Our target was a YcgL domain-containing protein from Methanosarcinales, or possibly one domain of it, and our binder was a nanobody of 122 residues.

Here is the target: MYRARAYKNQDRFILHLFSEGGEWEADKLTVLSNLMERYRIPFLHIPVGKALFEVKNIPSDDMHSILLELERYGFTVSSARQHRGEK

And here is the starting nanobody: QVQLVESGGGLVQAGGSLRLSCAASGRTSRILLMAWFRRAPGKEREFVAAIKWSGGSPYYTDSVKGRFTISRDHAKNTVSLQMNSLRPEDTAVYYCAAFALPRGTNQVRFSWGQGTRVTVSA

In silico complex, binder last:
Amino acid sequence: MYRARAYKNQDRFILHLFSEGGEWEADKLTVLSNLMERYRIPFLHIPVGKALFEVKNIPSDDMHSILLELERYGFTVSSARQHRGEK
Amino acid sequence: QVQLVESGGGLVQAGGSLRLSCAASGRTSRILLMAWFRRAPGKEREFVAAIKWSGGSPYYTDSVKGRFTISRDHAKNTVSLQMNSLRPEDTAVYYCAAFALPRGTNQVRFSWGQGTRVTVSA
Repeated sequence: MYRARAYKNQDRFILHLFSEGGEWEADKLTVLSNLMERYRIPFLHIPVGKALFEVKNIPSDDMHSILLELERYGFTVSSARQHRGEK
Repeated sequence: QVQLVESGGGLVQAGGSLRLSCAASGRTSRILLMAWFRRAPGKEREFVAAIKWSGGSPYYTDSVKGRFTISRDHAKNTVSLQMNSLRPEDTAVYYCAAFALPRGTNQVRFSWGQGTRVTVSA
């Protein structure tokens, strides 16, 4: 199972990408690579101690399109209020 | 970040074969996945093949299954694409791509080569 969760941070979004079990298959990594190219995302961050990929500072318009595409390609998509800002 | 250099493109007749190669450099990057994409004239870039660096089955787009084979060489940090039974619709610029983690960072980057042109004549 692959999940994507968006968090609003002011007027931008943070996207978290998860694989249950921590293993990523080539077809899903390919989906991520296509999204990165299309939306000019230069890298995915791996937060310390977490088994996920993170993308910061996504404009609202791009976030909507990104979530639709992720859902089309087999990610379970959700949104949440920012709760990572506790750092 | 990883630098990617493709080679092996050229002009070939339909039914022929070509072998593309991609060398990954950029010292101390940990490669997670390498892939080939292509862009035909007037079309969006499309995925062709991918292989996880750690192992596992390669993944191919349907139109190339059984004709193209992606392989990796850990010692040389290279990926190759053996293209057999080529068709005119395989004509495109082929791009090597890598999903890699540069040393000293927690930032996975997806890097592109400059591309190598493949032309398949009828």

I'll number residues sequentially along each chain, without an antibody scheme. The site on the target ran from a loop at Glu23 to Glu25, along a helical face from Ala26 to Glu37, to a loop at Pro42 to Ile46 and the strand residue Phe53. All the structures and outcomes I'll describe were computed, and none was measured. In each round, a script made one or two swaps in the best design so far, which I'll call the incumbent.

## Round 1: Asn106Phe

The binder's Asn106, in CDR3, lay against the target's Ile46, and their backbones shared a hydrogen bond. I'd call Asn106Phe neutral for predicted binding, so the starting design stayed. Phenylalanine lost the packing but kept the hydrogen bond, which suggests that the backbone mattered more here than the side chain.

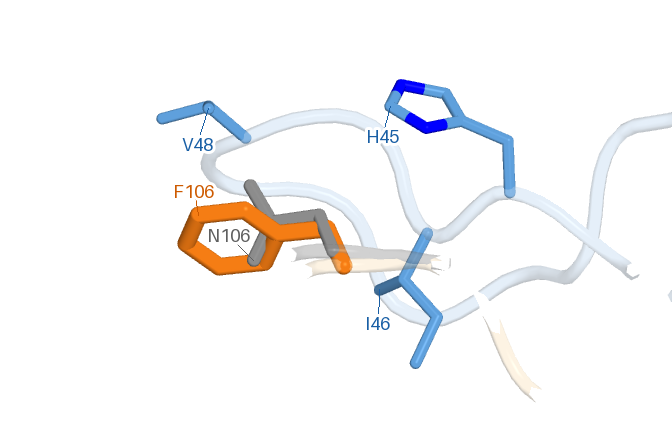
Asn106Phe, with the old side chain in gray, the new one in orange, and the target's His45, Ile46 and Val48 in blue. Throughout, dashed lines are the polar contacts of just the one model drawn; the text follows the consensus of the predictions, so the two can differ.

## Round 2: Lys52Phe and Gln107Val

Lys52, in CDR2, formed a salt bridge with the target's Glu23, hydrogen-bonded to the Trp24 backbone, and touched Glu25 and Ala26. Gln107, in CDR3, rested on the target's Phe43. The modelled complex with both swaps was likely looser than the incumbent's. No reliable pose emerged. Phenylalanine could supply neither of lysine's polar interactions, though the valine may share the blame.

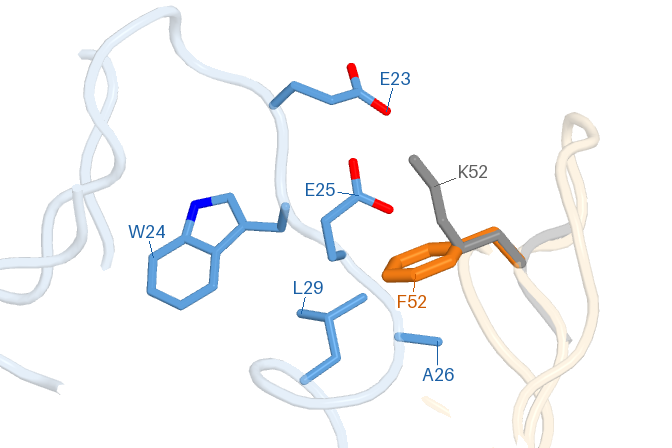
Lys52Phe, laid onto the earlier design's pose, near the target's Glu23, Trp24 and Glu25.

## Round 3: Leu33Val

Leu33, in CDR1, sat against Ala26 and Leu29 of the target's helix. Predicted binding by the Leu33Val variant trailed that of the incumbent. The variant couldn't be placed with confidence, but I suspect that valine, which is shorter and branches next to the backbone, fitted this hydrophobic patch poorly.

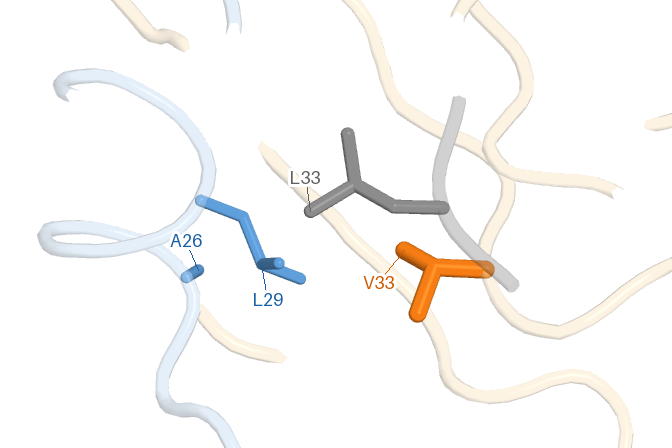
Leu33Val beside the target's Ala26 and Leu29.

## Round 4: Phe99Tyr and Asn106Met

In CDR3, Phe99 touched the target's Leu29, Met36 and Leu44, while Asn106 had its packing and backbone bond with the target's Ile46. Against the incumbent, the prediction for this pair came back worse. There was no dependable pose. Tyrosine's hydroxyl may have been unwelcome among nonpolar side chains, but I can't separate its effect from methionine's.

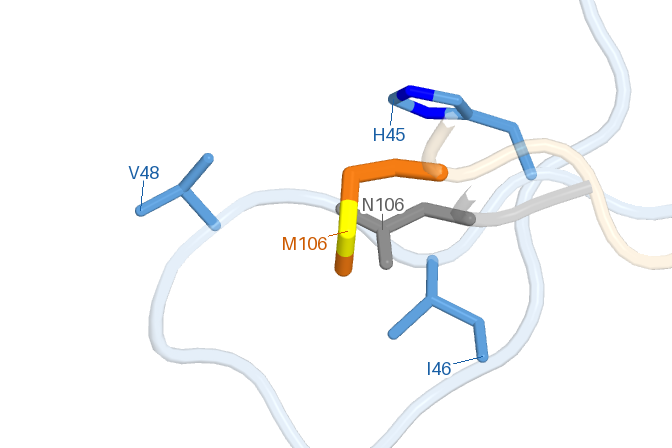
Asn106Met near the target's His45, Ile46 and Val48.

## Round 5: Phe99Tyr and Gln107Leu

Here the binder's Phe99, on that same hydrophobic patch, changed along with Gln107, which leaned on the target's Phe43. I'd call this pair a loser for predicted binding. Its pose was uncertain too. Two setbacks sharing Phe99Tyr cast suspicion on the tyrosine, although it was never tried alone.

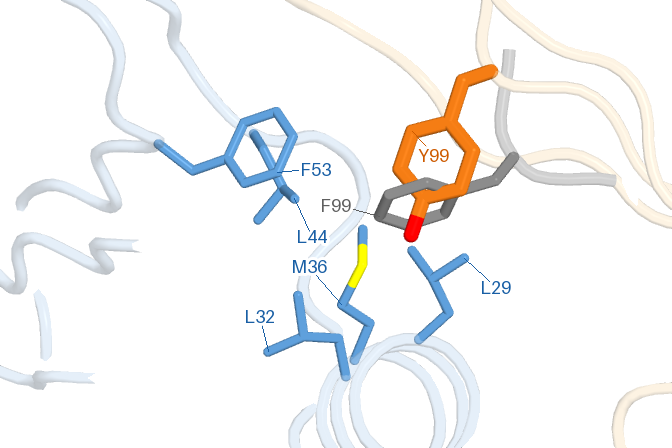
Phe99Tyr among the target's Leu29, Met36 and Leu44.

## Round 6: Leu101Lys and Phe110Gln

Both swaps fell in CDR3, where Leu101 had no consistent contact and Phe110 lay against the target's Ser33. The modelled complex was likely far tighter than the incumbent's, and both swaps were carried forward.

Gln110 now hydrogen-bonded to the target's Ser33, and Lys101 reached its Ile46. Elsewhere, the binder's Tyr59 picked up the target's Thr30. An amide plausibly suited the serine hydroxyl better than an aromatic ring had, and lysine can pack with its carbon chain while leaving its charge in water. Either swap, or both, could have earned the gain.

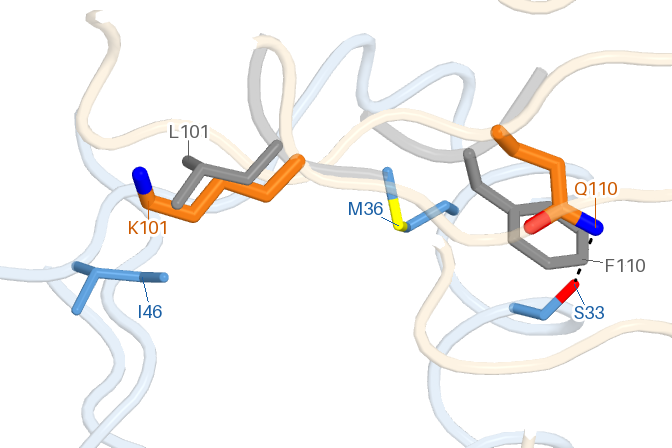
Phe110Gln and Leu101Lys with the target's Ser33, Met36 and Ile46.

## Round 7: Tyr59Glu and Lys101Gly

Tyr59, in CDR2, covered the target's Ala26, Asp27 and Thr30, and Lys101, in CDR3, touched its Ile46. Predicted binding by this variant fell far behind the incumbent's. Without a trustworthy pose, I can only infer why: glutamate may have been repelled by the target's Asp27, and glycine had no side chain to offer Ile46.

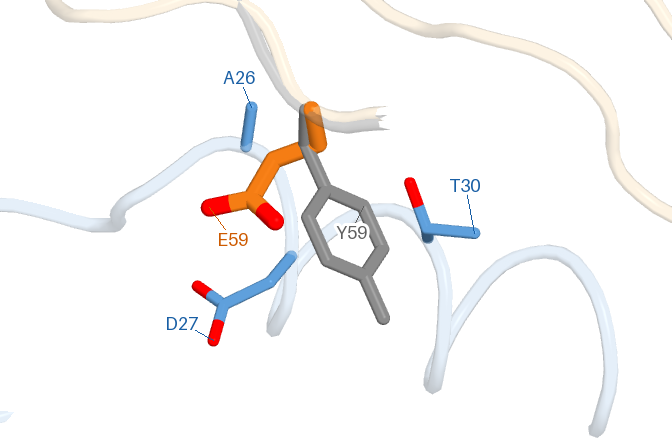
Tyr59Glu, laid onto the earlier design's pose, by the target's Ala26, Asp27 and Thr30.

## Round 8: Leu32Tyr

The binder's Leu32, in CDR1, only grazed the target's Leu29. Set beside the incumbent, Leu32Tyr was computed to be about equivalent, and it wasn't kept. The tyrosine brushed the target's Leu29, Ile46 and Phe53, probably too lightly to matter.

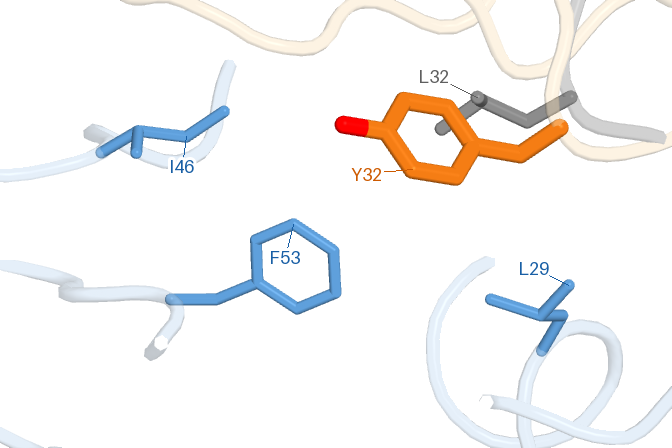
Leu32Tyr with the target's Leu29, Ile46 and Phe53.

## Round 9: Tyr59Trp and Phe99Pro

The binder's Tyr59 lay across the target's Ala26, Asp27 and Thr30, and the binder's Phe99 across Leu29, Met36 and Leu44. I'd put this pair down as a predicted loss. Tryptophan kept Asp27 and Thr30 but lost Ala26, and proline made no lasting contact. The framework's Arg45 gained a salt bridge to the target's Glu37, and Gln110 settled against its Ser33, but these apparently didn't repay the lost packing.

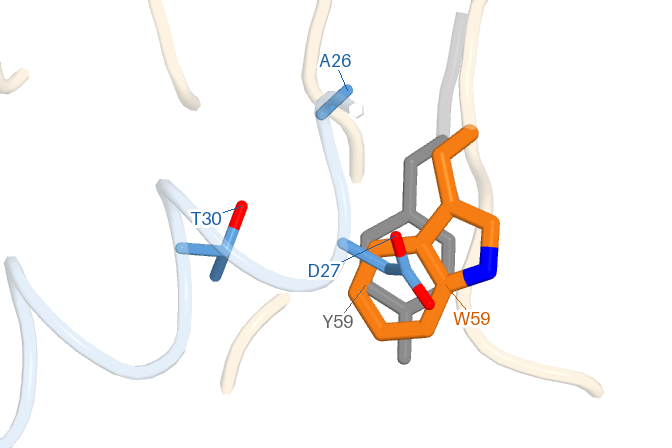
Tyr59Trp beside the target's Ala26, Asp27 and Thr30.

## Round 10: Tyr59Arg and Phe99Ala

The same binder residues changed, Tyr59 at the start of the target's helix and Phe99 on the patch around its Met36. The modelled complex was likely far looser than the incumbent's. No convincing pose came out. Arginine may have been a poor substitute for a flat ring, and alanine may have been too small to reach the patch.

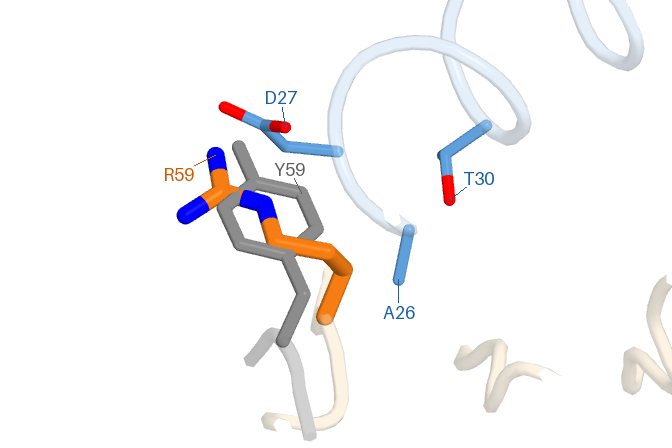
Tyr59Arg near the target's Ala26, Asp27 and Thr30.

## Round 11: Tyr59Pro and Arg109His

This round paired the binder's Tyr59, on the target's Ala26, Asp27 and Thr30, with CDR3's Arg109, on its Phe43. Predicted binding trailed the incumbent's by a wide margin. Histidine still touched Phe43, and the binder's Gln110 gained packing on Ser33, but proline reached only Ala26 and Asp27. Losing Thr30 may have hurt, as may proline's constraint on the backbone, though histidine wasn't cleared.

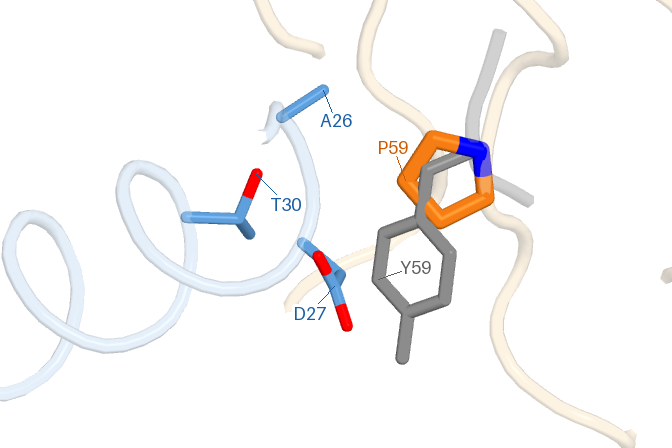
Tyr59Pro with the target's Ala26, Asp27 and Thr30.

## Round 12: Lys52Ala and Asn106Leu

The binder's Lys52 engaged the target from Glu23 to Ala26, and its Asn106 made the backbone bond to the target's Ile46. The computed verdict against the incumbent was far worse.

Alanine touched only Ala26. Leucine kept the backbone bond, added a hydrogen bond to the target's His45, and packed against His45 and Val48. The binder's Arg45 and Gln110 also picked up the target's Glu37 and Met36, respectively. My reading is that lysine's salt bridge and hydrogen bond were worth more than all those additions.

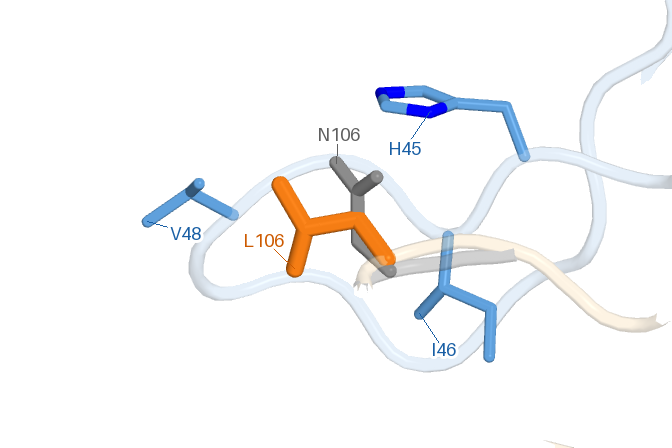
Asn106Leu beside the target's His45, Ile46 and Val48.

## Round 13: Leu33Ile

CDR1's Leu33, resting on the target's Ala26 and Leu29, became its isomer. I'd call Leu33Ile a loser for predicted binding. Isoleucine kept Leu29 but lost Ala26, and the binder's Lys52 and Trp112 lost packing on the target's Trp24 and Glu37, respectively. The binder's Arg45 gained the Glu37 salt bridge, and Gln110 engaged the target's Ser33 more fully. As with valine, branching next to the backbone may have spoiled the fit.

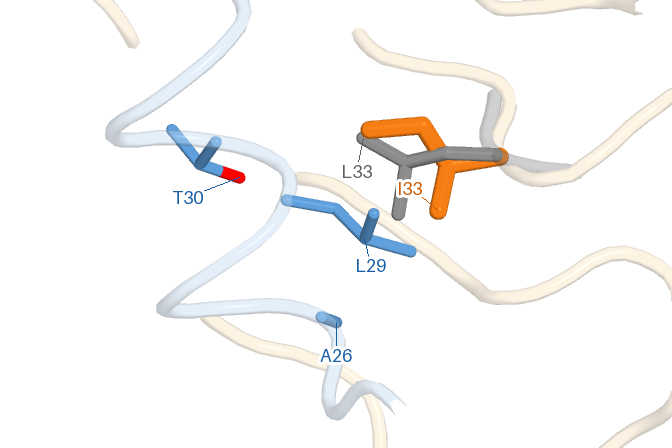
Leu33Ile near the target's Ala26, Leu29 and Thr30.

## Round 14: Val108Lys and Arg109Ala

In CDR3, Val108 paired backbones with the target's Leu44 and nestled against its Ile46 and Phe53, while Arg109 lay on its Phe43. The modelled complex was likely much looser than the incumbent's. The pose was unresolved. Lysine may have pushed a charge into a hydrophobic spot, and alanine may have left Phe43 uncovered.

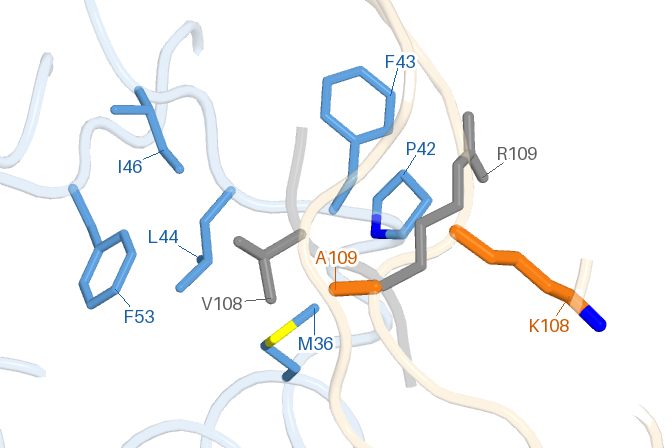
Val108Lys and Arg109Ala, laid onto the earlier design's pose, with the target's Phe43, Leu44, Ile46 and Phe53.

## Round 15: Phe99Leu

CDR3's Phe99 spanned the target's Leu29, Met36 and Leu44. Predicted binding by the Phe99Leu variant far surpassed that of the incumbent, and it took over.

Leucine touched only Met36, while the binder's Gln110 gained packing on the target's Ser33 and a hydrogen bond to its backbone. Perhaps a smaller hydrophobic side chain let CDR3 settle more comfortably. But Gln110 had made the same gains in round 13, so the contacts don't fully explain this result.

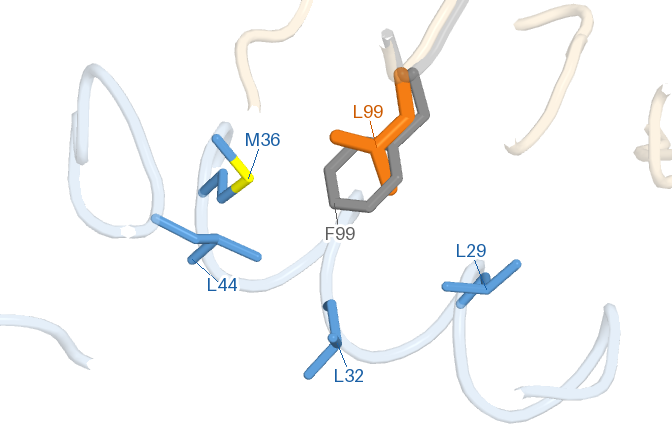
Phe99Leu among the target's Leu29, Met36 and Leu44.

## Round 16: Lys52His and Gln110Tyr

The binder's Lys52 held the target's Glu23 and the Trp24 backbone, and its Gln110 hydrogen-bonded to both the side chain and backbone of the target's Ser33. Compared with the incumbent, this pair was predicted to be far worse. It couldn't be positioned reliably. Histidine, shorter and mostly uncharged, probably couldn't replace the salt bridge, and tyrosine may have been too bulky beside Ser33.

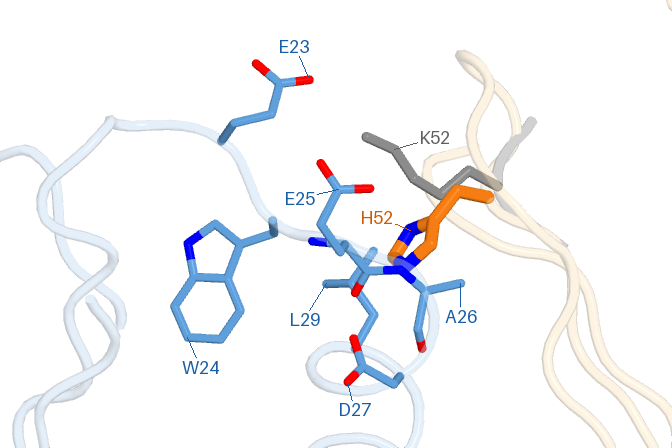
Lys52His, laid onto the earlier design's pose, near the target's Glu23, Trp24 and Glu25.

## Round 17: Leu33Ile and Gln107Phe

CDR1's Leu33 touched the target's Ala26 and Leu29, and CDR3's Gln107 touched its Phe43. I'd call this pair a heavy loser for predicted binding. Both new residues kept those partners, but the binder's Arg109 lost Phe43. The new ring may have displaced it, though the isoleucine could also account for the outcome.

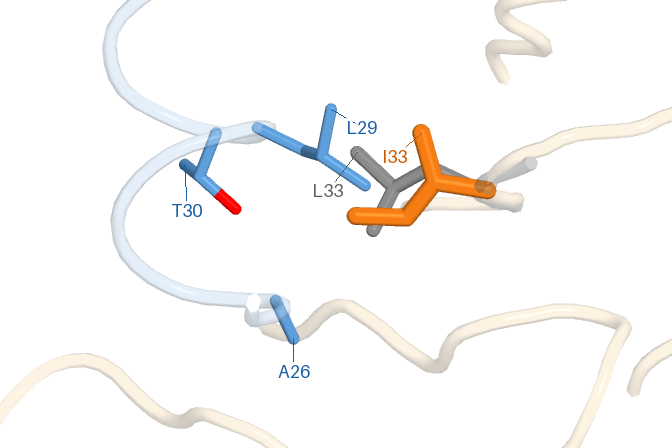
Leu33Ile with the target's Ala26, Leu29 and Thr30.

## Round 18: Leu33Ile

The binder's Leu33, still on the target's Ala26 and Leu29, changed alone, now with Leu99 in CDR3. The modelled complex was likely far looser than the incumbent's. Isoleucine touched the same residues, so the contacts offer no explanation, but the result again pointed to a preference for leucine's shape.

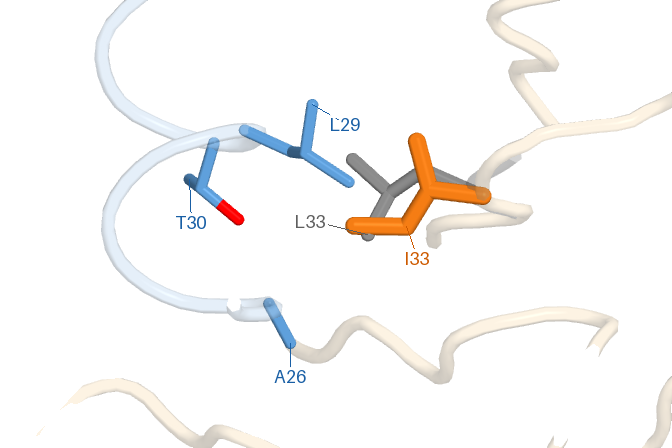
Leu33Ile beside the target's Ala26, Leu29 and Thr30.

## What the predictions favored

The best design carried Phe99Leu, Leu101Lys and Phe110Gln. It had a confidently modelled interface and was predicted to bind far better than the start.

Here is its sequence: QVQLVESGGGLVQAGGSLRLSCAASGRTSRILLMAWFRRAPGKEREFVAAIKWSGGSPYYTDSVKGRFTISRDHAKNTVSLQMNSLRPEDTAVYYCAALAKPRGTNQVRQSWGQGTRVTVSA

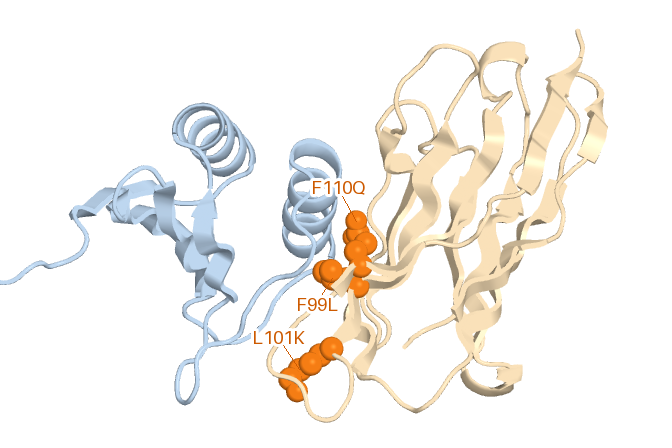
The whole final complex, with the target in pale blue, the binder in pale orange, and side chains that differ from the start as orange spheres.

So what did this target want? The clearest predictions, from single swaps, favored leucine at binder position 33, against the target's Ala26 and Leu29, and leucine at 99, against its Met36. Valine and isoleucine fared worse at 33, as did phenylalanine at 99, despite touching more of the target.

Paired swaps gave less certain advice. They favored glutamine at 110 to hydrogen-bond with the target's Ser33, together with lysine at 101 beside its Ile46. They also favored keeping the binder's positive Lys52 for Glu23, its Tyr59 ring on the helix, and its hydrophobic Val108 by Ile46 and Phe53, flanked by Gln107 and Arg109 on the target's Phe43. Binder positions 106 and 108 paired backbones with that target loop, and positions 32 and 106 each tolerated an aromatic swap without benefit.

Going by the predictions, I'd avoid removing the charge at binder position 52, adding one at 59 or 108, putting proline at 59 or 99, or placing an aromatic ring at 110.